Tuning an antibody Fv against an Amycolatopsis DUF1508 protein

The target is a DUF1508 domain-containing protein from Amycolatopsis, possibly one domain of it: MARTPRFQLVDSANGTRWRLLGGNNLSLGGSAGTFRDATECAGAILRLRATVAGLTAEFSHTSGGSWRWLLYADAELVAVAGRGYGRKVEARQGLDRFRAAVPVAGLPGEERIADWRTKYRMDTRPGSR

The starting antibody Fv is: VH: EVQLVESGGGLVQPGGSLRLSCAASGFTISSVEMSWVRQAPGKGLEWVSVIRSDGRTNYADSVKGRFTISRHNSKNTLYLQMNSLRAEDTAVYYCARNRRGSLVWGQGTTVTVSS VL: DIVMTQSPSFLSASVGDRVTITCRASQGNDYNVAWYQQKPGKAPKLLIYAIETLASGVPSRFSGSGSGTEFTLTISSLQPEDFATYYCQQLHQGSRITFGQGTKLEIK

This is the structural model for those sequences.
């Protein structure tokens, strides 16, 4: 059985960002930028939930040959695919999964993760990449 | 084809006013974000102002309170009203469409603020 | 406020060279990064958006990369038409925009 999708906050030296994990615990997508702190980042998640259906989608073919979906609020890039895809249609399917997960995904609790490799015992984590 | 044509530049004395216009074609100006960007002679690019699709605006600190960005949707035209002009406002002013975190630029119009 | 610091300010190179131009943001890990080319007397032209995406019609010798606070534009083999000034750009919340100070690329 797949887990319920959920948002996670990710702390780094450069601030806090969010990612959305799917039922298989893989990233469906993440914030395009960083936020000053966890409170601002959580606010951005709430704004995303209110607006995701109306965001404008673009599909980027990267110089490395993969495809990524991009979501825009007006001209501001707000969310990006969690991975590259081999074909544009696969990126579109990934976006569809992301959009479907956003309204039902669990909001971040008080747990925060630092770097993707490490986790503080007291829920204080180092920066991530 | 997207085109942006600026006009209204010229020579003006310090403390004076000018209104720049930007005629847009190939898209509907009210459905996108639009910016003004300037470039002083021999200098880099400086963002001036944005009007968002919902009508909200933001300004660079250097022009806030003196410049007003606006648009006339039925004329598909963007404006920059510049008041209390200073010598440091001398530049080429570009109209730009914001898209995908980036800009599509017009040709520019020159403003010179000099006694 | 957010600052984009571009280096080098000036670069001298030969046709066929590989060159790299770097921008460092004071606040980072943001996909809202773009690169522009500007020739004298002309408006800037978009090369790269979303860090690594080539704009339509831009030659494949141009590429972008970056993460965190550091972003790069690379030209893999300079052509005569590539001598110009290059700017990086970041778009922030509220659609505010910051540019790097520019890199002038001249023929050696």
């Amino acid at each position: 059985m797949a887990r319920t999708p959920r948002f996670q906050l990710v702390d780094s030296a450069n601030g806090t960002r969010w990612r959305l994990l799917g039922g298989n615990n893989l990233s469906l997508g993440g914030s395009a930028g960083t936020f000053r702190d966890a409170t601002e980042c959580a606010g951005a998640i709430l704004r995303l939930r209110a607006t995701v259906a109306g965001l404008t989608a673009e599909f980027s073919h990267t110089s490395g040959g993969s495809w990524r979906w991009l979501l825009y609020a007006d001209a501001e890039l707000v969310a990006v695919a969690g991975r590259g895809y081999g074909r544009k249609v696969e990126a579109r399917q990934g976006l569809d999964r992301f959009r479907a997960a956003v309204p039902v995904a669990g909001l971040p609790g008080e747990e925060r993760i630092a770097d993707w490799r490490t986790k503080y015992r007291m829920d204080t984590r180092p920066g991530s990449r | 084809e997207v085109q942006l044509v600026e006009s209204g530049g010229g020579l003006v004395q310090p403390g004076g006013s000018l209104r720049l216009s930007c005629a847009a074609s190939g898209f509907t100006i009210s459905s996108v974000e639009m910016s003004w960007v300037r470039q002083a002679p021999g200098k880099g690019l400086e963002w001036v102002s944005v009007i968002r699709s919902d009508g909200r605006t933001n300004y660079a600190d250097s022009v806030k309170g003196r410049f007003t960005i606006s648009r006339h949707n039925s004329k598909n035209t963007l404006y920059l009203q510049m008041n209390s002009l200073r010598a440091e406002d001398t530049a080429v002013y570009y109209c730009a469409r914001n898209r995908r975190g980036s800009l599509v630029w017009g040709q520019g119009t020159t403003v010179t603020v000099s006694s | 406020d957010i600052v984009m610091t571009q280096s080098p300010s000036f670069l001298s190179a030969s046709v066929g060279d590989r060159v790299t131009i770097t921008c460092r943001a004071s606040q980072g890990n943001d996909y809202n990064v773009a690169w522009y080319q500007q020739k004298p007397g002309k408006a800037p032209k978009l090369l790269i958006y979303a860090i690594e995406t080539l704009a339509s019609g831009v030659p494949s010798r141009f590429s972008g990369s970056g993460s965190g606070t550091e972003f790069t534009l690379t030209i893999s083999s300079l052509q005569p038409e590539d001598f110009a000034t290059y700017y990086c750009q970041q778009l922030h919340q509220g659609s505010r925009i910051t540019f790097g100070q520019g890199t002038k690329l001249e023929i050696k």

Residues are numbered sequentially along each chain, and antibody residues carry a VH or VL label. All structures and outcomes here are computed, and only experiments could confirm them.

The site spans target strands bearing Glu58, Ser60, Thr62, Arg68, Tyr72, Glu76, Leu77 and Val80, along with loops that include Ala32 to Thr34, Asp74 and Ala75. At the start, VH CDR-H3 reaches Glu58, Tyr72 and Ala75, VL CDR-L1 lies along Ala32 to Thr34, and VL CDR-L2 meets Ser60 and Thr62. Each candidate is built on the best design so far, called the template, and compared with it.

The first candidate, VL N29S, comes out level in the prediction. VL Asn29 in CDR-L1 rests against target Thr34, whereas the shorter serine only grazes Gly33 and Thr34. That packing seems to count for little, and the template is unchanged.

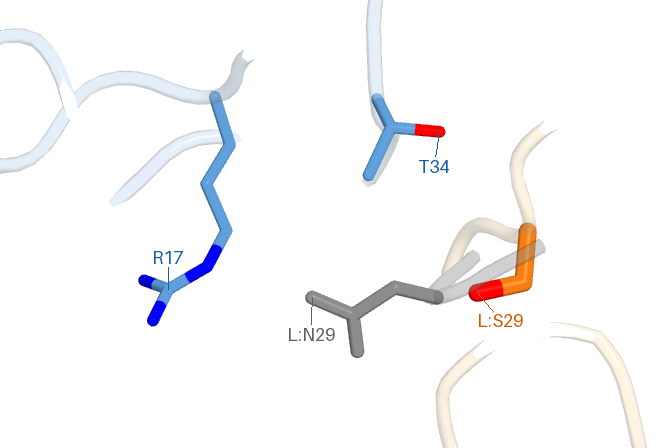
VL N29S is shown near target Arg17 and Thr34, with the old side chain gray, the new one orange and target residues blue. These views use one predicted model apiece and draw its polar contacts as dashes; the description keeps to bonds found in a majority of the models.

VL I51L comes out ahead in the prediction. Neither residue at this CDR-L2 position keeps a steady contact with the target, though VL Asp30 gains a salt bridge to target Arg17. Moving the side chain's branch point may let the neighboring loops settle differently, but no direct contact explains the gain. This candidate becomes the template.

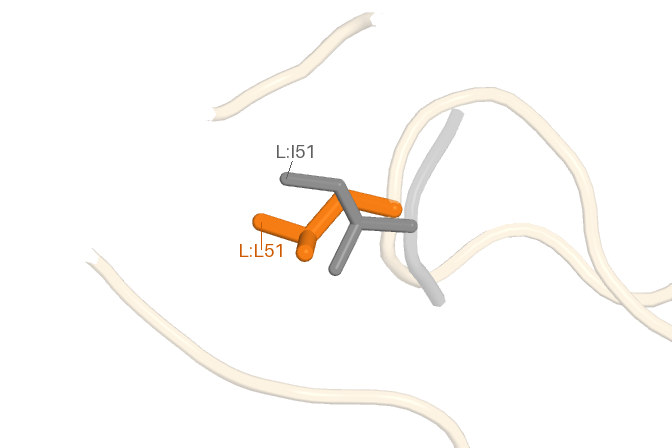
VL I51L is shown with no target residue close enough to draw.

With VH E33G, the prediction stays about even. VH Glu33 in CDR-H1 lies against target Asp74 and Ala75, bringing two negative charges together, while glycine only brushes Asp74. Relief from repulsion may offset the lost packing. The template keeps glutamate.

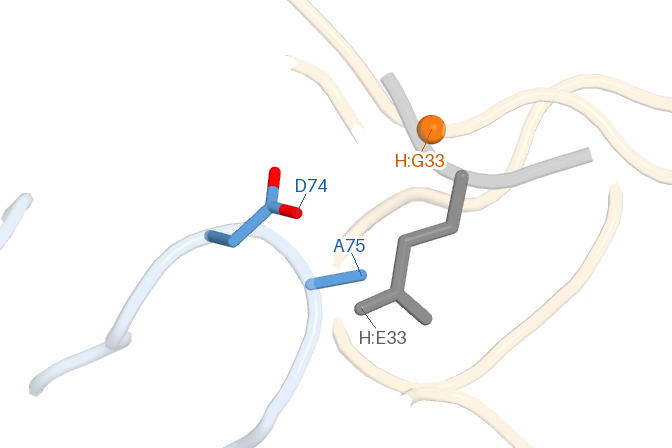
VH E33G is shown beside target Asp74 and Ala75.

VH N98P + VH G101D also finishes level. In CDR-H3, proline skims target Ala75 just as asparagine does. VH Asp101 keeps glycine's backbone hydrogen bond to Ala75 and adds packing on target Tyr72, while VL Thr53 loses its packing on target Ser60. The pair brings no net gain and is set aside.

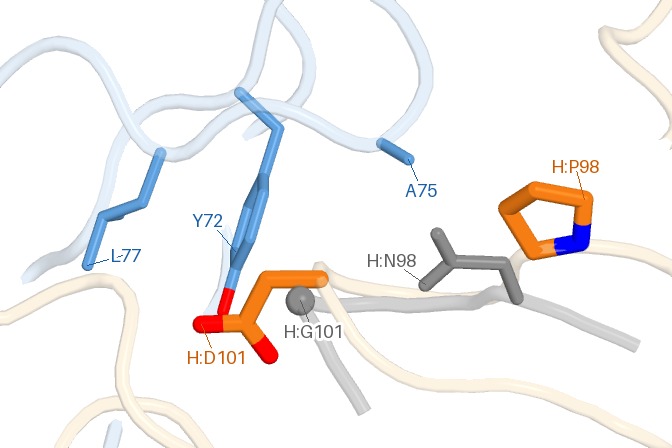
VH N98P + VH G101D is shown with target Tyr72, Ala75 and Leu77.

VL D30R + VL N32V comes out behind in the prediction. VL Arg30 gives up aspartate's salt bridge to target Arg17 for bridges to Glu40 and Glu76, backbone bonds to Gly33 and Thr34, and packing on Phe35, though it also approaches the positively charged Arg47. VL Val32 touches target Ala32, but its side chain cannot make asparagine's hydrogen bond to the Leu77 backbone. VL Tyr31 loses its hold on target Ala32 and Val80. The new salt bridges apparently cannot compensate for unseating CDR-L1, although neither substitution can be blamed alone. The template stands.

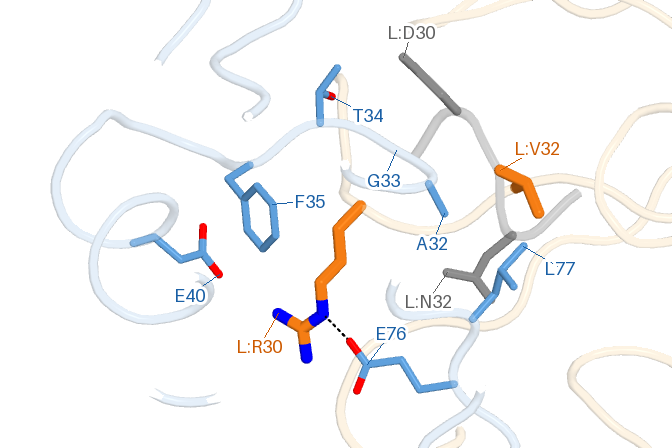
VL D30R + VL N32V is shown with the old binder laid onto the new pose, near target Ala32 to Phe35, Glu40, Glu76 and Leu77.

VH R99K leaves the prediction about where it is. Although VH Arg99 forms a salt bridge with target Glu58 in the starting model, in this template it only grazes Ala75, and lysine finds no steady partner. There seems to be little to lose here, and arginine stays.

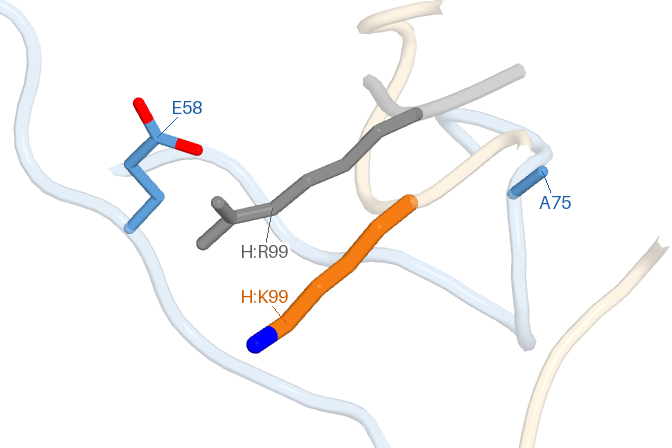
VH R99K is shown near target Glu58 and Ala75.

Next, VH R100M comes out even. VH Arg100 lies against target Glu58 and Tyr72 and forms a salt bridge with Glu58. Methionine preserves the packing without the charge, which suggests that a long, flexible side chain supplies much of what this position needs. The substitution is not adopted.

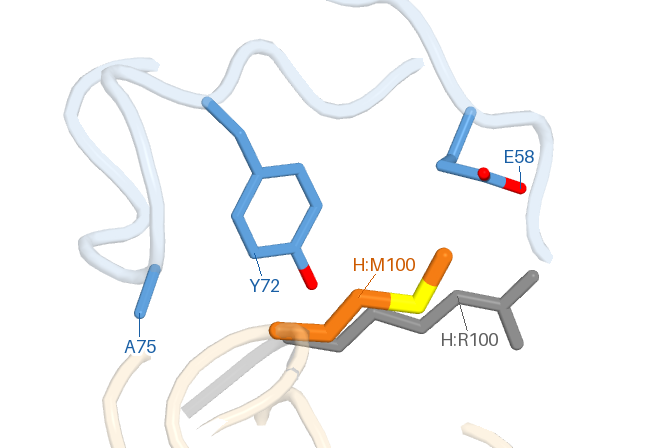
VH R100M is shown with target Glu58, Tyr72 and Ala75.

The prediction hardly moves for VH R99S + VL L54S. VH Ser99 brushes target Ala75 as arginine does, and neither leucine nor serine at VL position 54 steadily touches the target. Both positions appear tolerant in this template, which is retained.

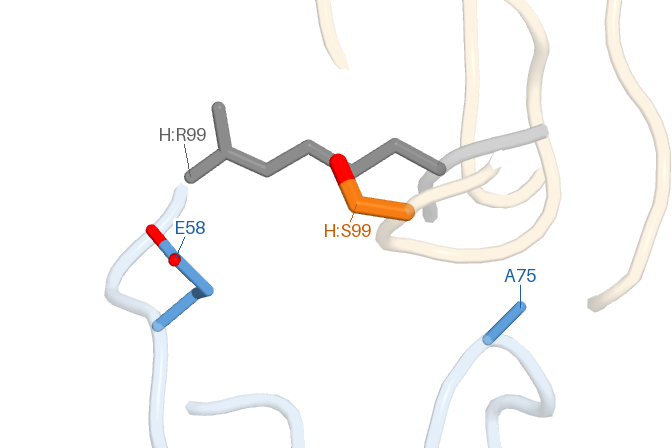
VH R99S is shown near target Glu58 and Ala75.

VH N98Y + VL Y31N draws level with the template. VH Tyr98 turns a glancing contact with target Ala75 into packing. VL Asn31 retains tyrosine's backbone bond to target Ala32, its packing on Ala32 and Val80 and its hydrogen bond to Arg68, and adds a bond to the Ala32 backbone. VL Ala50 and VL Glu52 also reach Arg68. The aromatic ring at VL position 31 may be dispensable, but the extra contacts bring no predicted advantage, and neither change is kept.

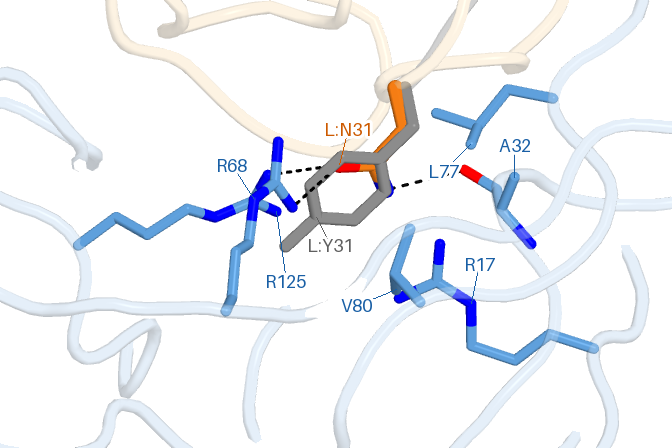
VL Y31N is shown with the old binder laid onto the new pose, near target residues including Ala32, Arg68, Leu77 and Val80.

VH G101A moves ahead in the prediction. Alanine makes the same backbone hydrogen bond to target Ala75 as glycine, and the only other difference is that VL Glu52 stops packing on target Thr62. The contacts do not explain the gain. A methyl group may steady CDR-H3 without placing a charge near acidic target residues, as the earlier aspartate does. Alanine enters the template.

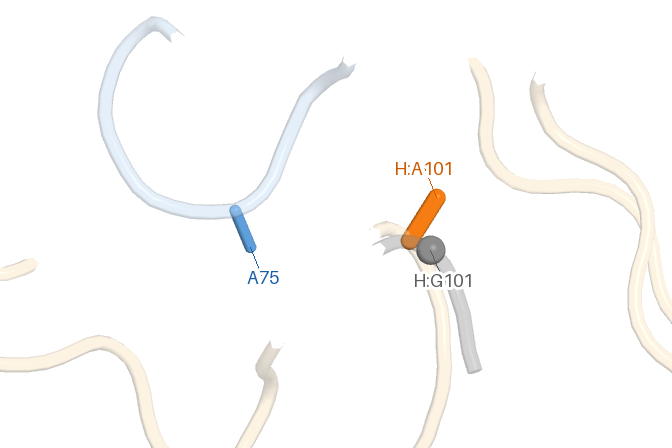
VH G101A is shown beside target Ala75.

VH N98L + VL D30G comes out ahead in the prediction. VH Leu98 packs against target Ala75, a nonpolar match that asparagine barely reaches. VL Asp30 only skims target Ala32 and Gly33 in this template, and glycine's contact is similarly light. VH Glu33 gains packing and a hydrogen bond at Ala75, and the VL Gly28 backbone bonds to target Asn14, while VH Arg99 loses a salt bridge to Glu58 that had reappeared. Tyrosine at VH position 98 also packs on Ala75 without putting its candidate ahead, so that contact alone may not be the reason. Both substitutions are carried forward and share the credit.

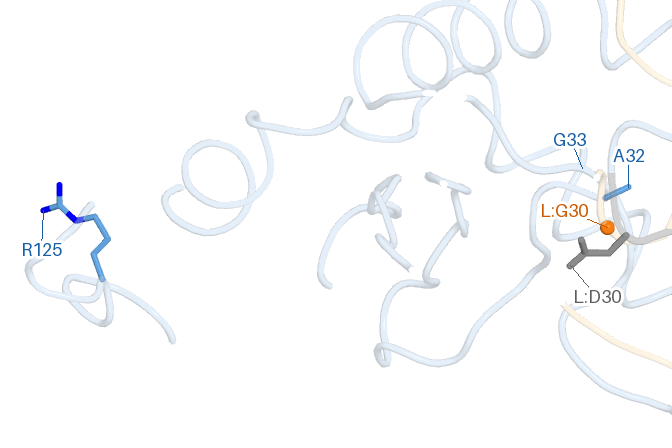
VL D30G is shown near target Ala32, Gly33 and Arg125.

For VL V33L + VL E52D, the prediction puts the candidate ahead. VL position 33 has no steady target contact before or after. VL Asp52 keeps glutamate's salt bridge to target Arg68 and adds packing on Thr62 and backbone hydrogen bonding with Ser63. The shorter acid plausibly draws CDR-L2 closer, though VL Leu33 could contribute from within the antibody. VH Arg99 now engages target Tyr72 and VL Ala50 meets Leu70, while VL Tyr31 leaves Leu77. The pair joins the template.

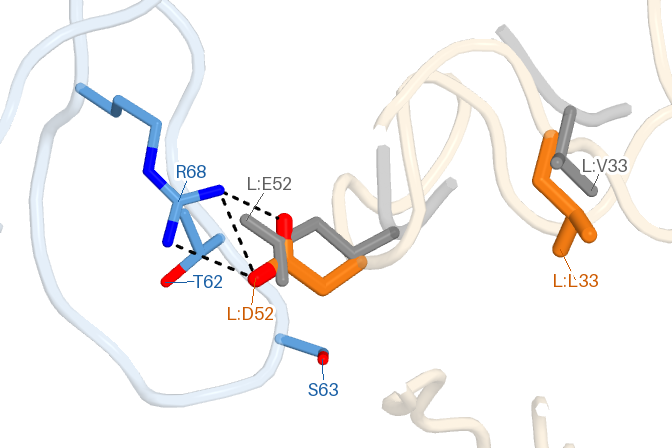
VL V33L + VL E52D is shown with target Thr62, Ser63 and Arg68.

VL G30L falls behind in the prediction. Despite its bulk, leucine only grazes target Ala32 and Gly33, much as glycine does. VL Gly28 gains a bond to target Thr34 and VL Tyr31 regains Leu77, but VH Arg99 loses Tyr72 and VH Arg100 loses a backbone bond to Ala75. CDR-L1 may benefit from glycine's small size or flexibility here, so the template keeps it.

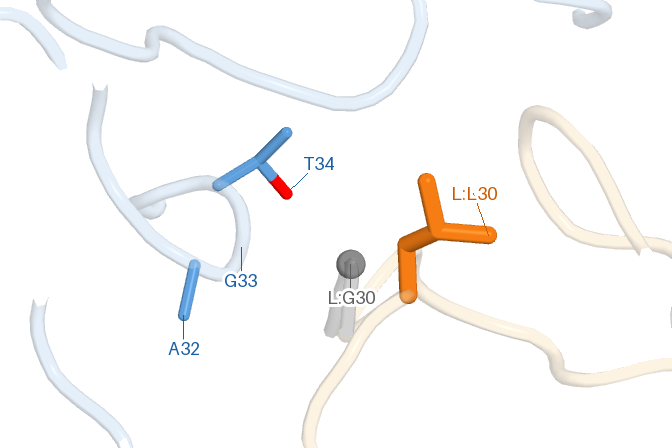
VL G30L is shown beside target Ala32, Gly33 and Thr34.

VL L54F comes out about even. VL Leu54 now rests on target Ser63, and phenylalanine extends that contact to Thr62. VL Tyr31 again regains Leu77, and the same CDR-H3 contacts disappear as with VL G30L, so those losses alone probably do not explain that candidate's setback. The template is unchanged.

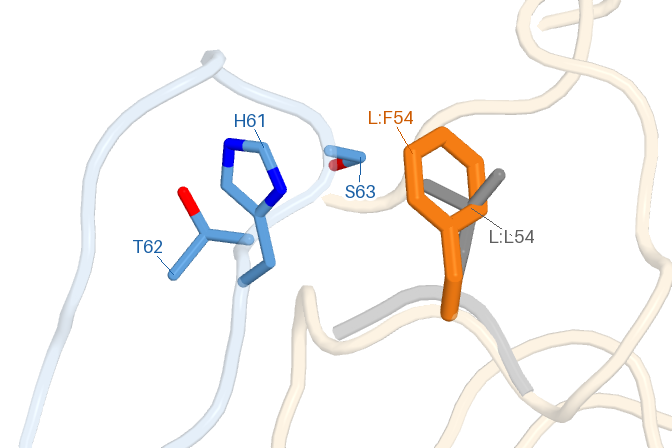
VL L54F is shown beside target His61, Thr62 and Ser63.

The best design carries VH N98L + VH G101A and VL D30G + VL V33L + VL I51L + VL E52D. It comes out far ahead of the start in the prediction, with a confidently modelled interface.

Its sequence is: VH: EVQLVESGGGLVQPGGSLRLSCAASGFTISSVEMSWVRQAPGKGLEWVSVIRSDGRTNYADSVKGRFTISRHNSKNTLYLQMNSLRAEDTAVYYCARLRRASLVWGQGTTVTVSS VL: DIVMTQSPSFLSASVGDRVTITCRASQGNGYNLAWYQQKPGKAPKLLIYALDTLASGVPSRFSGSGSGTEFTLTISSLQPEDFATYYCQQLHQGSRITFGQGTKLEIK

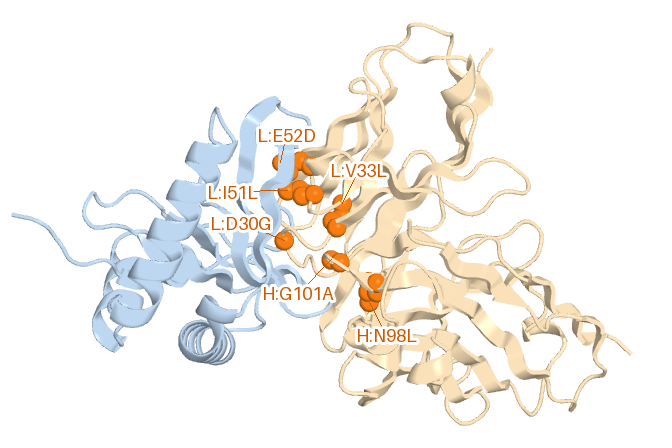
The final complex shows the target in pale blue, the binder in pale orange and side chains that differ from the start as orange spheres.

Against this target, the predictions favor close backbone contact from three loops. In CDR-H3, they favor alanine at VH position 101 to bond with target Ala75, and a long side chain at VH position 100, charged or not, across Glu58 and Tyr72. In CDR-L1, VL position 31 holds target Ala32 and Val80 with either tyrosine or asparagine, and VL Asn32 bonds to the Leu77 backbone. In CDR-L2, they favor a short acid at VL position 52 facing target Arg68 and Ser63, supported by leucine at VL position 51. The gains with VL Asp52, VH Leu98, VL Gly30 and VL Leu33 all come from pairs, so their individual worth is less certain. The predictions argue against bulk at VL position 30, whether leucine alone or arginine combined with the loss of VL Asn32, and they give no reliable reward for simply adding contacts or salt bridges.